# Designing a minibinder against a bacterial DNA-repair methyltransferase

The target is methylated-DNA--protein-cysteine methyltransferase from Bacteria, an enzyme that repairs alkylated DNA by moving the alkyl group onto one of its own cysteines. The binder is an 88-residue minibinder.

Target sequence: MKSLYTVMPSPLGAVTIQANDQGLLGIWFETCTTKPDDLGERDDQHAVLSQTVTQLEEYFSGLRNEFDLPLAATGTDFQTQVWHALTTIPYGETWSYQDLANAIGNPKAVRAVGLANGKNPISIVVPCHRVIGKSGKLTGYAGGVERKQRLLALEKGSPL

Starting binder sequence: SDDDEEEELELLEILLKEAIEIAEYQIRVLKRLKEERKNSGTLTKSQRKRYERLIKEREKNYKKYRKKYRKHRRKRRRHRRKRKKKKQ

Predicted complex (target, then binder):
């Protein structure tokens, strides 16, 4: 399947969006290390990419709490299970990694769900930022932790 | 330490700037989306009220964070002057 991409601005930095004819493959901020080297061809007019841009713009502005987009990212069966469970976490809420492990019916797999959470290719739409742990706070800059904090703050309507 | 405190003050200044920029983005985008729906004739009364409420809330946030930012800038200037006196 041929992959296509676009780039949009956001208040948290530029966002790259990738899709194929089955749906979304990824959403990455500039600092995300899971973004693939080969994105395919740029196509700002592609229907799924265009829909994603619109819905993300609505999300960042506070108009949209939920997404209605086709998802086509692939991973192991375990990863797919975890990512599907993430989509059930409501806007403005957070789960623990234990909650996530319980949600997939594997309450002993806390470390493994944390790893799968970190491998999520579709930022925001698959809301891995809504899962938090006890050891999550740092006093300096930590790229992924600060992004989670900013997204959670946005969802509470108080971006600090 | 004074150096650790300066780092914490710098981090908070960056976070306040980001909060202001987010509020500005939200106000700009909400106003644009509202105007687009009004011009296309698709803006219901309930949607109009929702846009107006969200815009007002974001404007309130903007004012709050700008006030905090100015207060923080003054605090940081005083801290820097205190650090200079200790190093002399």

Every structure and outcome here is computed, not measured: the effect of each sequence change is inferred from how confidently a structure prediction model places the binder on the target.

The site combines several pieces of the target's surface. One helix offers E57, E58, F60 and S61, and runs into a loop with G62 and L63. Another carries E146, R150 and L154, and leads to a tail of G157, S158, P159 and L160. P11 and L12 add a greasy patch from an N-terminal loop.

The binder meets this site with two helices. In the starting model, helix 1 supplies most contacts, including salt bridges from E18 to R150 and from R32 to E57. Helix 2 brings R50, Y51 and L54 to the target's L63, and Y65 to its tail.

Each mutant below is built on the incumbent, the best design so far.

## E18H and E52R

Q: Do E18H and E52R, both on the binder, make it a weaker binder of the target?

A: Not weaker; the mutant is predicted to be far stronger, and both mutations carry forward. E18 forms a salt bridge with the target's R150. H18 instead hydrogen-bonds to and packs against both E146 and R150. Residue 52, on helix 2, has no steady target contact before or after. A likely reason for the gain is that histidine removes a negative charge from beside E146, though the two mutations are not separated. A19 and Y65 lose their packing on L160.

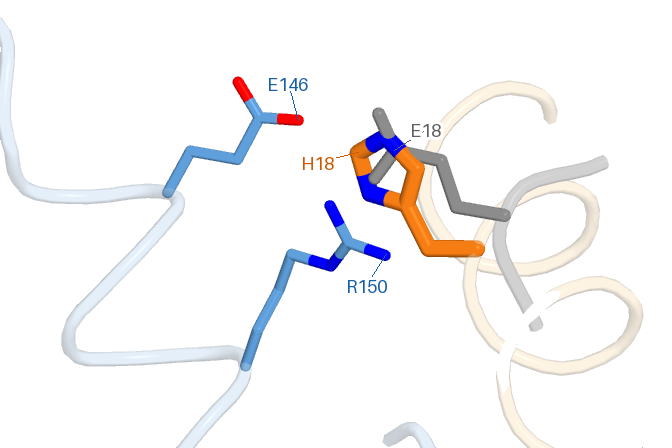
E18H beside target residues E146 and R150, with the old side chain in gray, the new one in orange and the target in blue. Here and below, any dashes link polar atoms that lie close in one sampled model; the discussion ignores those that don't recur across predictions.

## H18K and Y65M

Q: In terms of binding, is the mutant with H18K and Y65M an improvement or a regression over the incumbent?

A: A regression, and a large one by prediction, so the incumbent stays. K18 forms a salt bridge with the target's E146 but loses H18's contacts with R150. On helix 2, Y65 packs on P159, while M65 makes no steady contact. Lysine's positive charge probably suits E146 better than it suits neighbouring R150, but the loss at residue 65 may matter just as much.

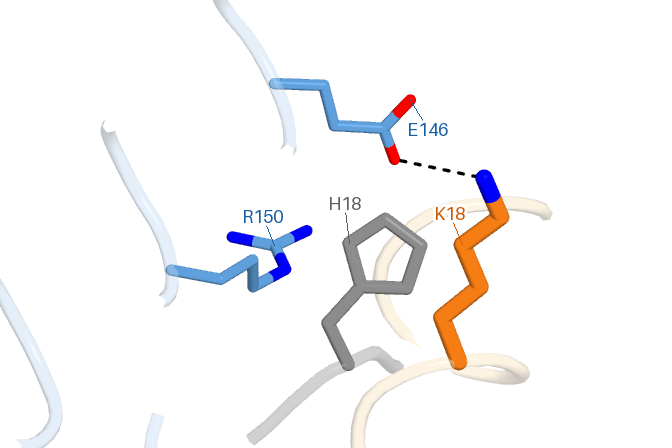
H18K beside target residues E146 and R150.

## R32F and R50M

Q: Are R32F and R50M, taken together, favourable or unfavourable for binding?

A: Unfavourable: predicted binding is far worse, and neither mutation is kept. In the incumbent, R32 on helix 1 pairs with the target's E57, while R50 on helix 2 packs on L63 and hydrogen-bonds to its backbone. The mutant has no trustworthy placement, so its new contacts can't be read. Methionine can't replace the hydrogen bond from R50's side chain, which may be part of the problem.

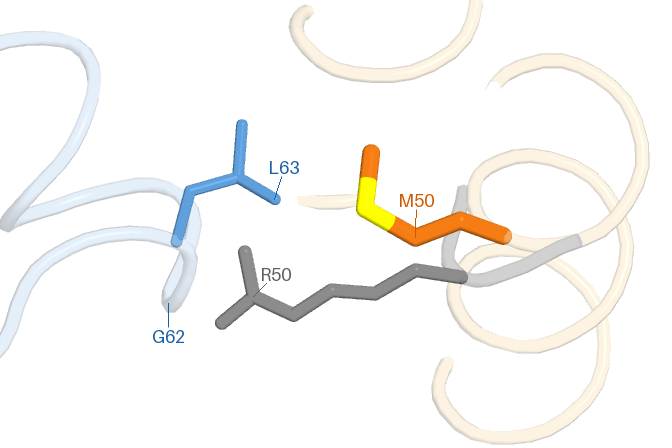
R50M beside target residues G62 and L63.

## I22N

Q: Would I22N disrupt binding to the target?

A: Yes, the prediction is severe disruption, and the incumbent is unchanged. I22 sits on helix 1 and packs against the target's P11. With asparagine there, the model no longer settles on a reliable pose. As this is the only mutation, the loss belongs to it, and the likely reason is a polar side chain replacing a greasy one against a proline.

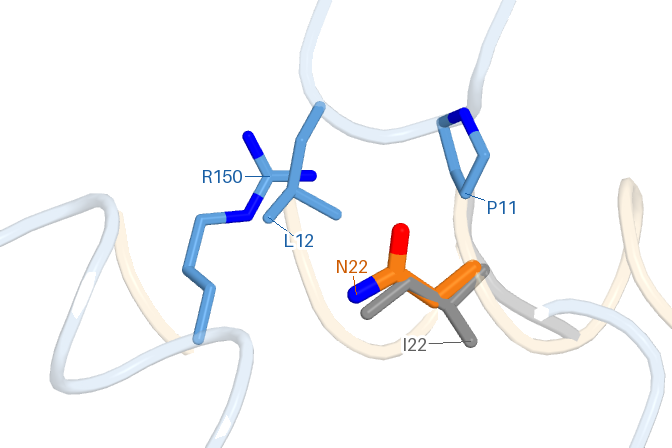
I22N, laid onto the earlier design's pose, near target residues P11, L12 and R150.

## H18D, Y25W, R32N and R37F

Q: Do H18D, Y25W, R32N and R37F, all on helix 1, make a weaker binder?

A: Yes, a far weaker one by prediction, and none of the four carries forward. They replace H18's contacts with the target's E146 and R150, Y25's packing on P11 and F60, and the salt bridges from R32 to E57 and from R37 to E58. The model can't place the mutant with confidence. One plausible contributor is H18D, which puts a negative charge back near E146, but four simultaneous mutations can't be ranked.

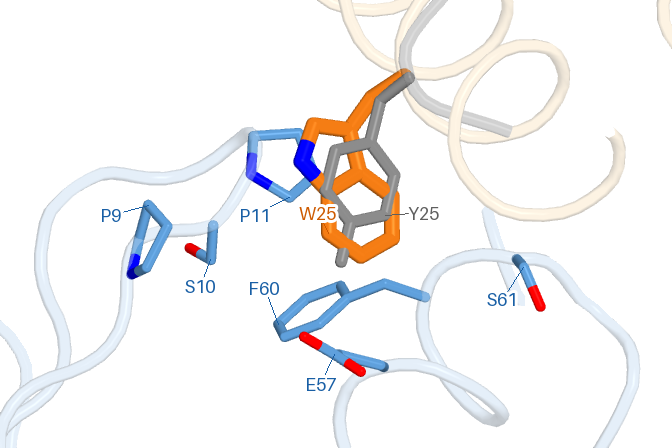
Y25W near target residues P9, S10, P11, E57, F60 and S61.

## L15A

Q: Is the L15A mutant an improvement or a regression over the incumbent?

A: An improvement, predicted to be a plain one, and A15 joins the incumbent. L15, on helix 1, packs on the target's L160. A15 only grazes P159 and L160. The contacts therefore don't explain the gain: the design loses packing here and still comes out ahead.

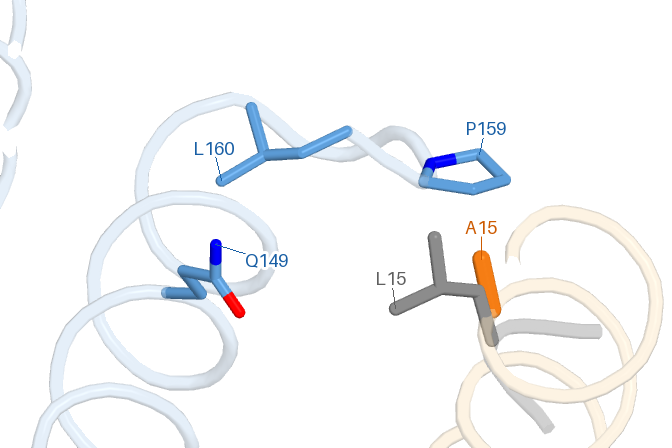
L15A near target residues Q149, P159 and L160.

## L33K

Q: Is L33K favourable or unfavourable for binding?

A: Unfavourable: the mutant is predicted to bind worse, and L33 stays. L33 makes only light contact with the target's E57, E58, S61 and L63. K33 looks busier, packing on E57 and L63 and forming a salt bridge with E57. Elsewhere, though, I22 loses its packing on P11 and R37 loses its salt bridge with E58. Those losses probably outweigh the new charge pair.

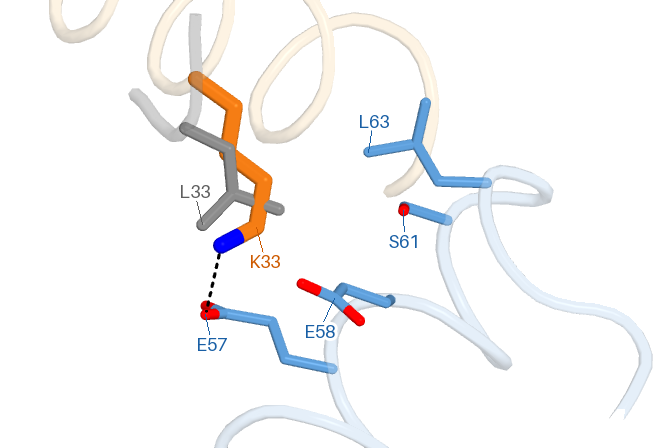
L33K near target residues E57, E58, S61 and L63.

## L11Y, L16Y, I22M and Y51F

Q: Would L11Y, L16Y, I22M and Y51F together disrupt binding to the target?

A: No, they are predicted to improve it plainly, and all four carry forward. On helix 1, residues 11 and 16 go from no steady contact to packing: Y11 on the target's L160, and Y16 on P159 and L160. M22 keeps I22's packing on P11 and L154, and F51 on helix 2 keeps Y51's packing on L63. The added aromatic surface against the tail may account for the gain, though no single mutation can be credited.

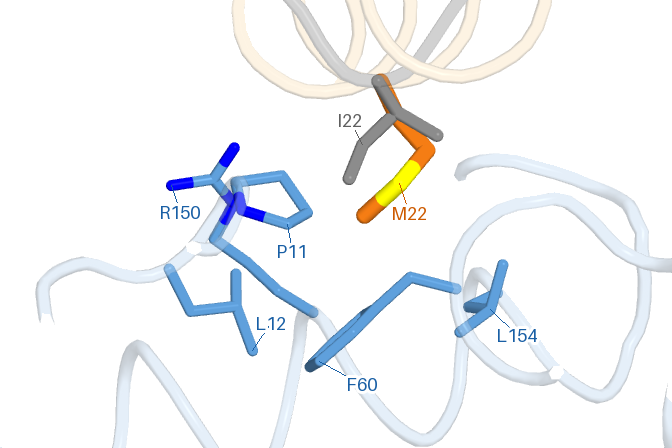
I22M near target residues P11, L12, F60, R150 and L154.

## R58K and Y65W

Q: Does the mutant with R58K and Y65W, both on helix 2, become a weaker binder?

A: Not weaker, just about equivalent by prediction, so the incumbent stays. R58 lightly touches the target's S61 and G62, and K58 touches only S61. Y65 packs on P159, and W65 adds S158. Meanwhile Y16 loses its packing on L160. Small gains and losses may simply cancel.

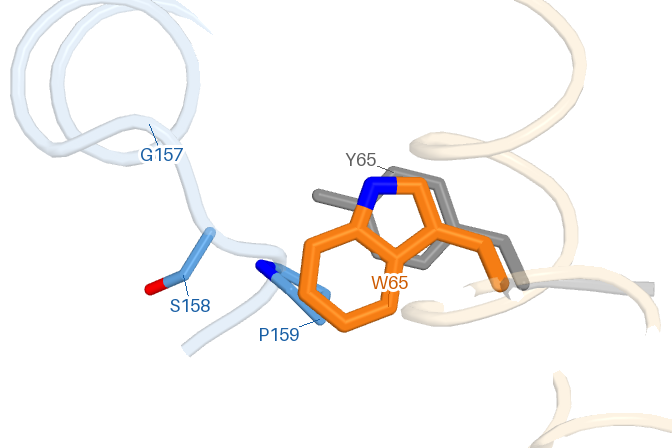
Y65W near target residues G157, S158 and P159.

## I27V

Q: Is the I27V mutant an improvement or a regression over the incumbent?

A: Neither; it is predicted to perform about the same, and I27 is retained. This helix 1 residue has no steady target contact as isoleucine or as valine. Exchanging one greasy side chain for a slightly smaller one away from the interface would be expected to change little.

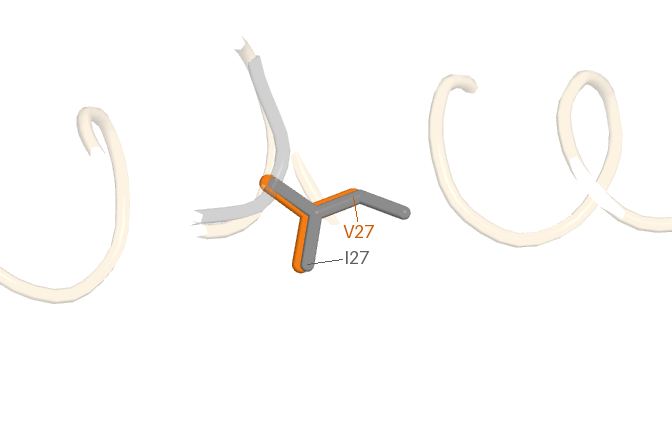
I27V, with no target residue close enough to be drawn.

## L12R, A15V, Y16K and E21D

Q: Are L12R, A15V, Y16K and E21D, all on helix 1, favourable or unfavourable for binding?

A: Unfavourable: predicted binding is far worse, and the incumbent keeps its place. L12 packs on the target's L160 and Y16 on P159 and L160; R12 and K16 hold neither contact. V15 does pack on L160, and D21 keeps E21's salt bridge with R150 while also packing on P11. The whole pose shifts, however, and H18 loses its contacts with E146. Putting two charged side chains where greasy ones met the tail is a likely cause, though the four mutations aren't tested apart.

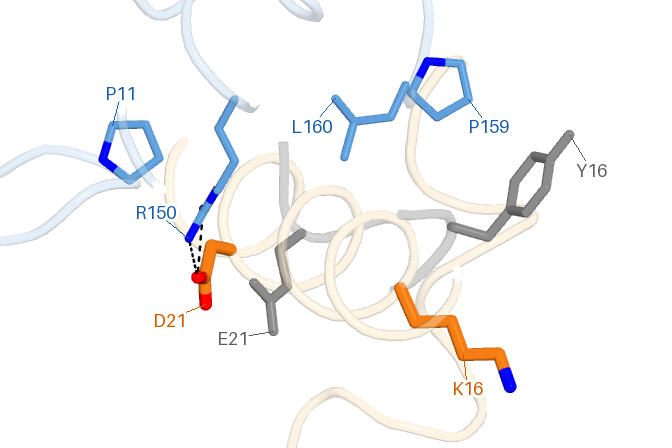
E21D and Y16K near target residues P11, R150, P159 and L160.

## R32V

Q: Would R32V disrupt binding to the target?

A: No, predicted binding looks essentially undisturbed, though without a gain that would displace the incumbent. R32 forms a salt bridge with the target's E57, and V32 makes no steady contact. Elsewhere, Y65 gains a hydrogen bond to the backbone of G157. The E57 salt bridge seems to contribute little here, or its loss is offset.

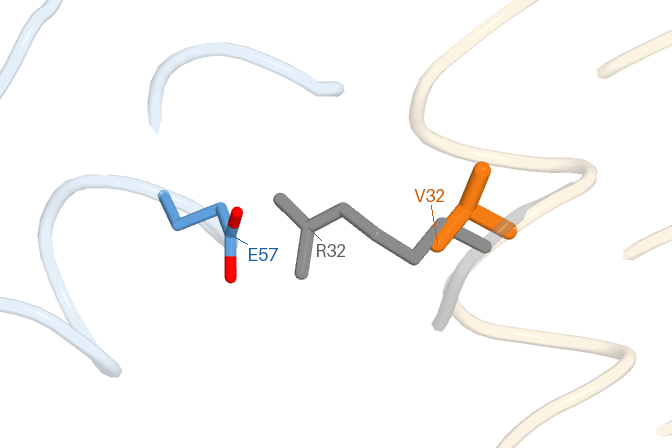
R32V beside target residue E57.

## R32Q

Q: Does R32Q, at the same helix 1 position, make a weaker binder?

A: Not weaker; it is predicted to be about equal, and R32 remains in the incumbent. Q32 has no charge to pair with the target's E57 and only brushes against it, while nearby V29 picks up packing on E57. As with valine, losing the salt bridge appears tolerable.

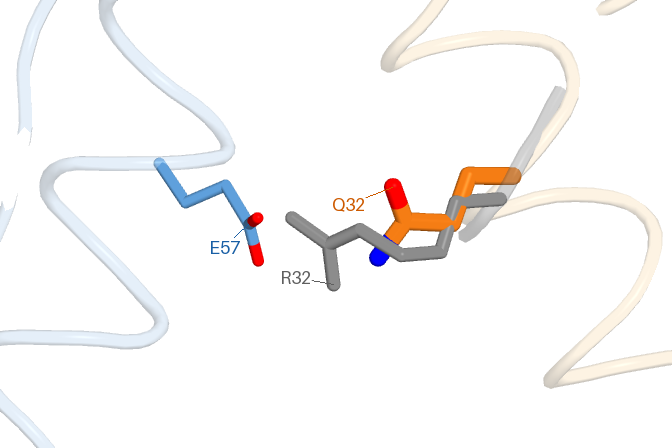
R32Q beside target residue E57.

## E21R, Q26D, L33E and R37N

Q: Is the mutant with E21R, Q26D, L33E and R37N, all on helix 1, an improvement or a regression?

A: A regression, predicted to be a large one, and none of these mutations is kept. The incumbent uses E21 for a salt bridge with the target's R150, Q26 for packing on S61 and a hydrogen bond to F60's backbone, L33 for light contacts around E57, and R37 for a salt bridge with E58. The mutant has no dependable pose. E21R probably hurts by setting positive charge against positive R150, but its share of the loss is unknown.

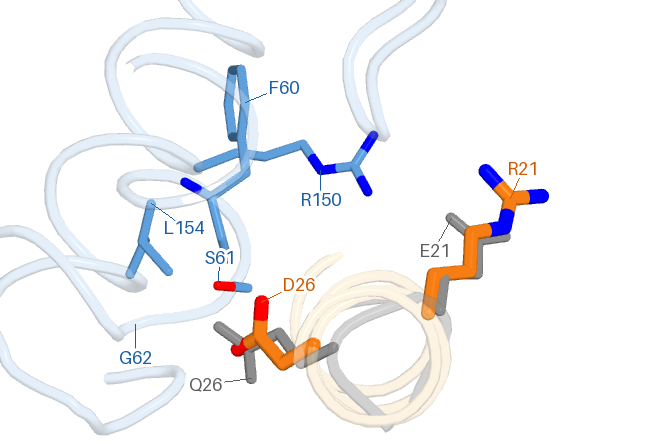
Q26D and E21R, laid onto the earlier design's pose, near target residues F60, S61, G62, R150 and L154.

## L12I and Y65W

Q: Are L12I and Y65W together favourable or unfavourable for binding?

A: Unfavourable: the mutant is predicted to be far worse, and the incumbent stands. L12 packs on the target's L160 and Y65 on P159, but the mutant's own contacts can't be read with confidence. Y65W was roughly neutral alongside R58K, so suspicion falls on L12I or on the pairing. Isoleucine is as greasy as leucine, and the contacts don't explain so large a drop.

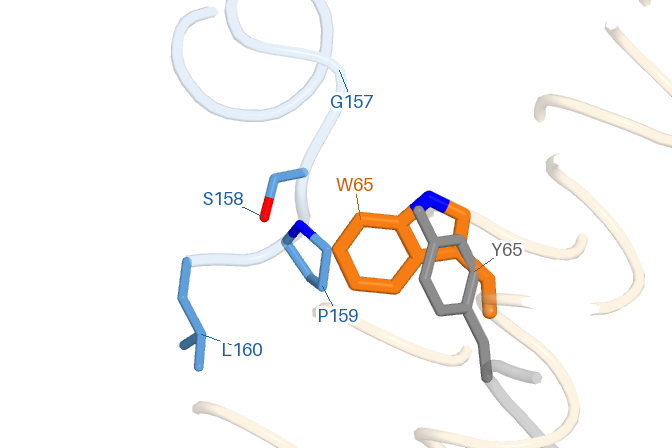
Y65W, laid onto the earlier design's pose, near target residues G157, S158, P159 and L160.

## The best design

The overall best is the mutant that added L11Y, L16Y, I22M and Y51F to E18H, E52R and L15A. It is predicted to bind far better than the starting design, with a confident interface.

Final binder sequence: SDDDEEEELEYLEIAYKHAIEMAEYQIRVLKRLKEERKNSGTLTKSQRKRFRRLIKEREKNYKKYRKKYRKHRRKRRRHRRKRKKKKQ

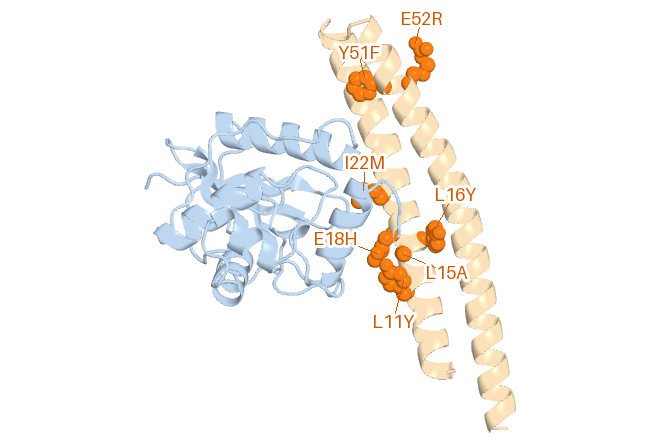
The whole final complex, with the target in pale blue, the binder in pale orange and the side chains that differ from the start as orange spheres.

## What this target wants from a binder

The predictions favor greasy and aromatic side chains against the target's tail. Y11, L12, Y16, A19 and Y65 cover P159 and L160. Charge at 12 and 16 appears only in a failing group, so avoiding it is sensible but not proven. Position 15 favors small alanine over leucine.

Near E146 and R150, histidine at 18 is the best choice seen; lysine and aspartate appear only in failing combinations. An acid at 21 pairs with R150, and arginine there is a poor bet.

Position 22 needs a greasy side chain for P11 and L154: isoleucine and methionine both serve, while asparagine alone is predicted to be ruinous. Y25 also covers P11, along with F60, and Q26 bonds to F60's backbone.

Around S61 and L63, keep V29, L30, F51 and L54 greasy, and keep R50 for its backbone hydrogen bond. L33 is better left alone, since lysine costs predicted binding despite its new salt bridge. Position 32 is forgiving: valine and glutamine each match arginine.

The broader lesson is that a new contact is not automatically a gain. Whether any of these designs really binds remains unknown.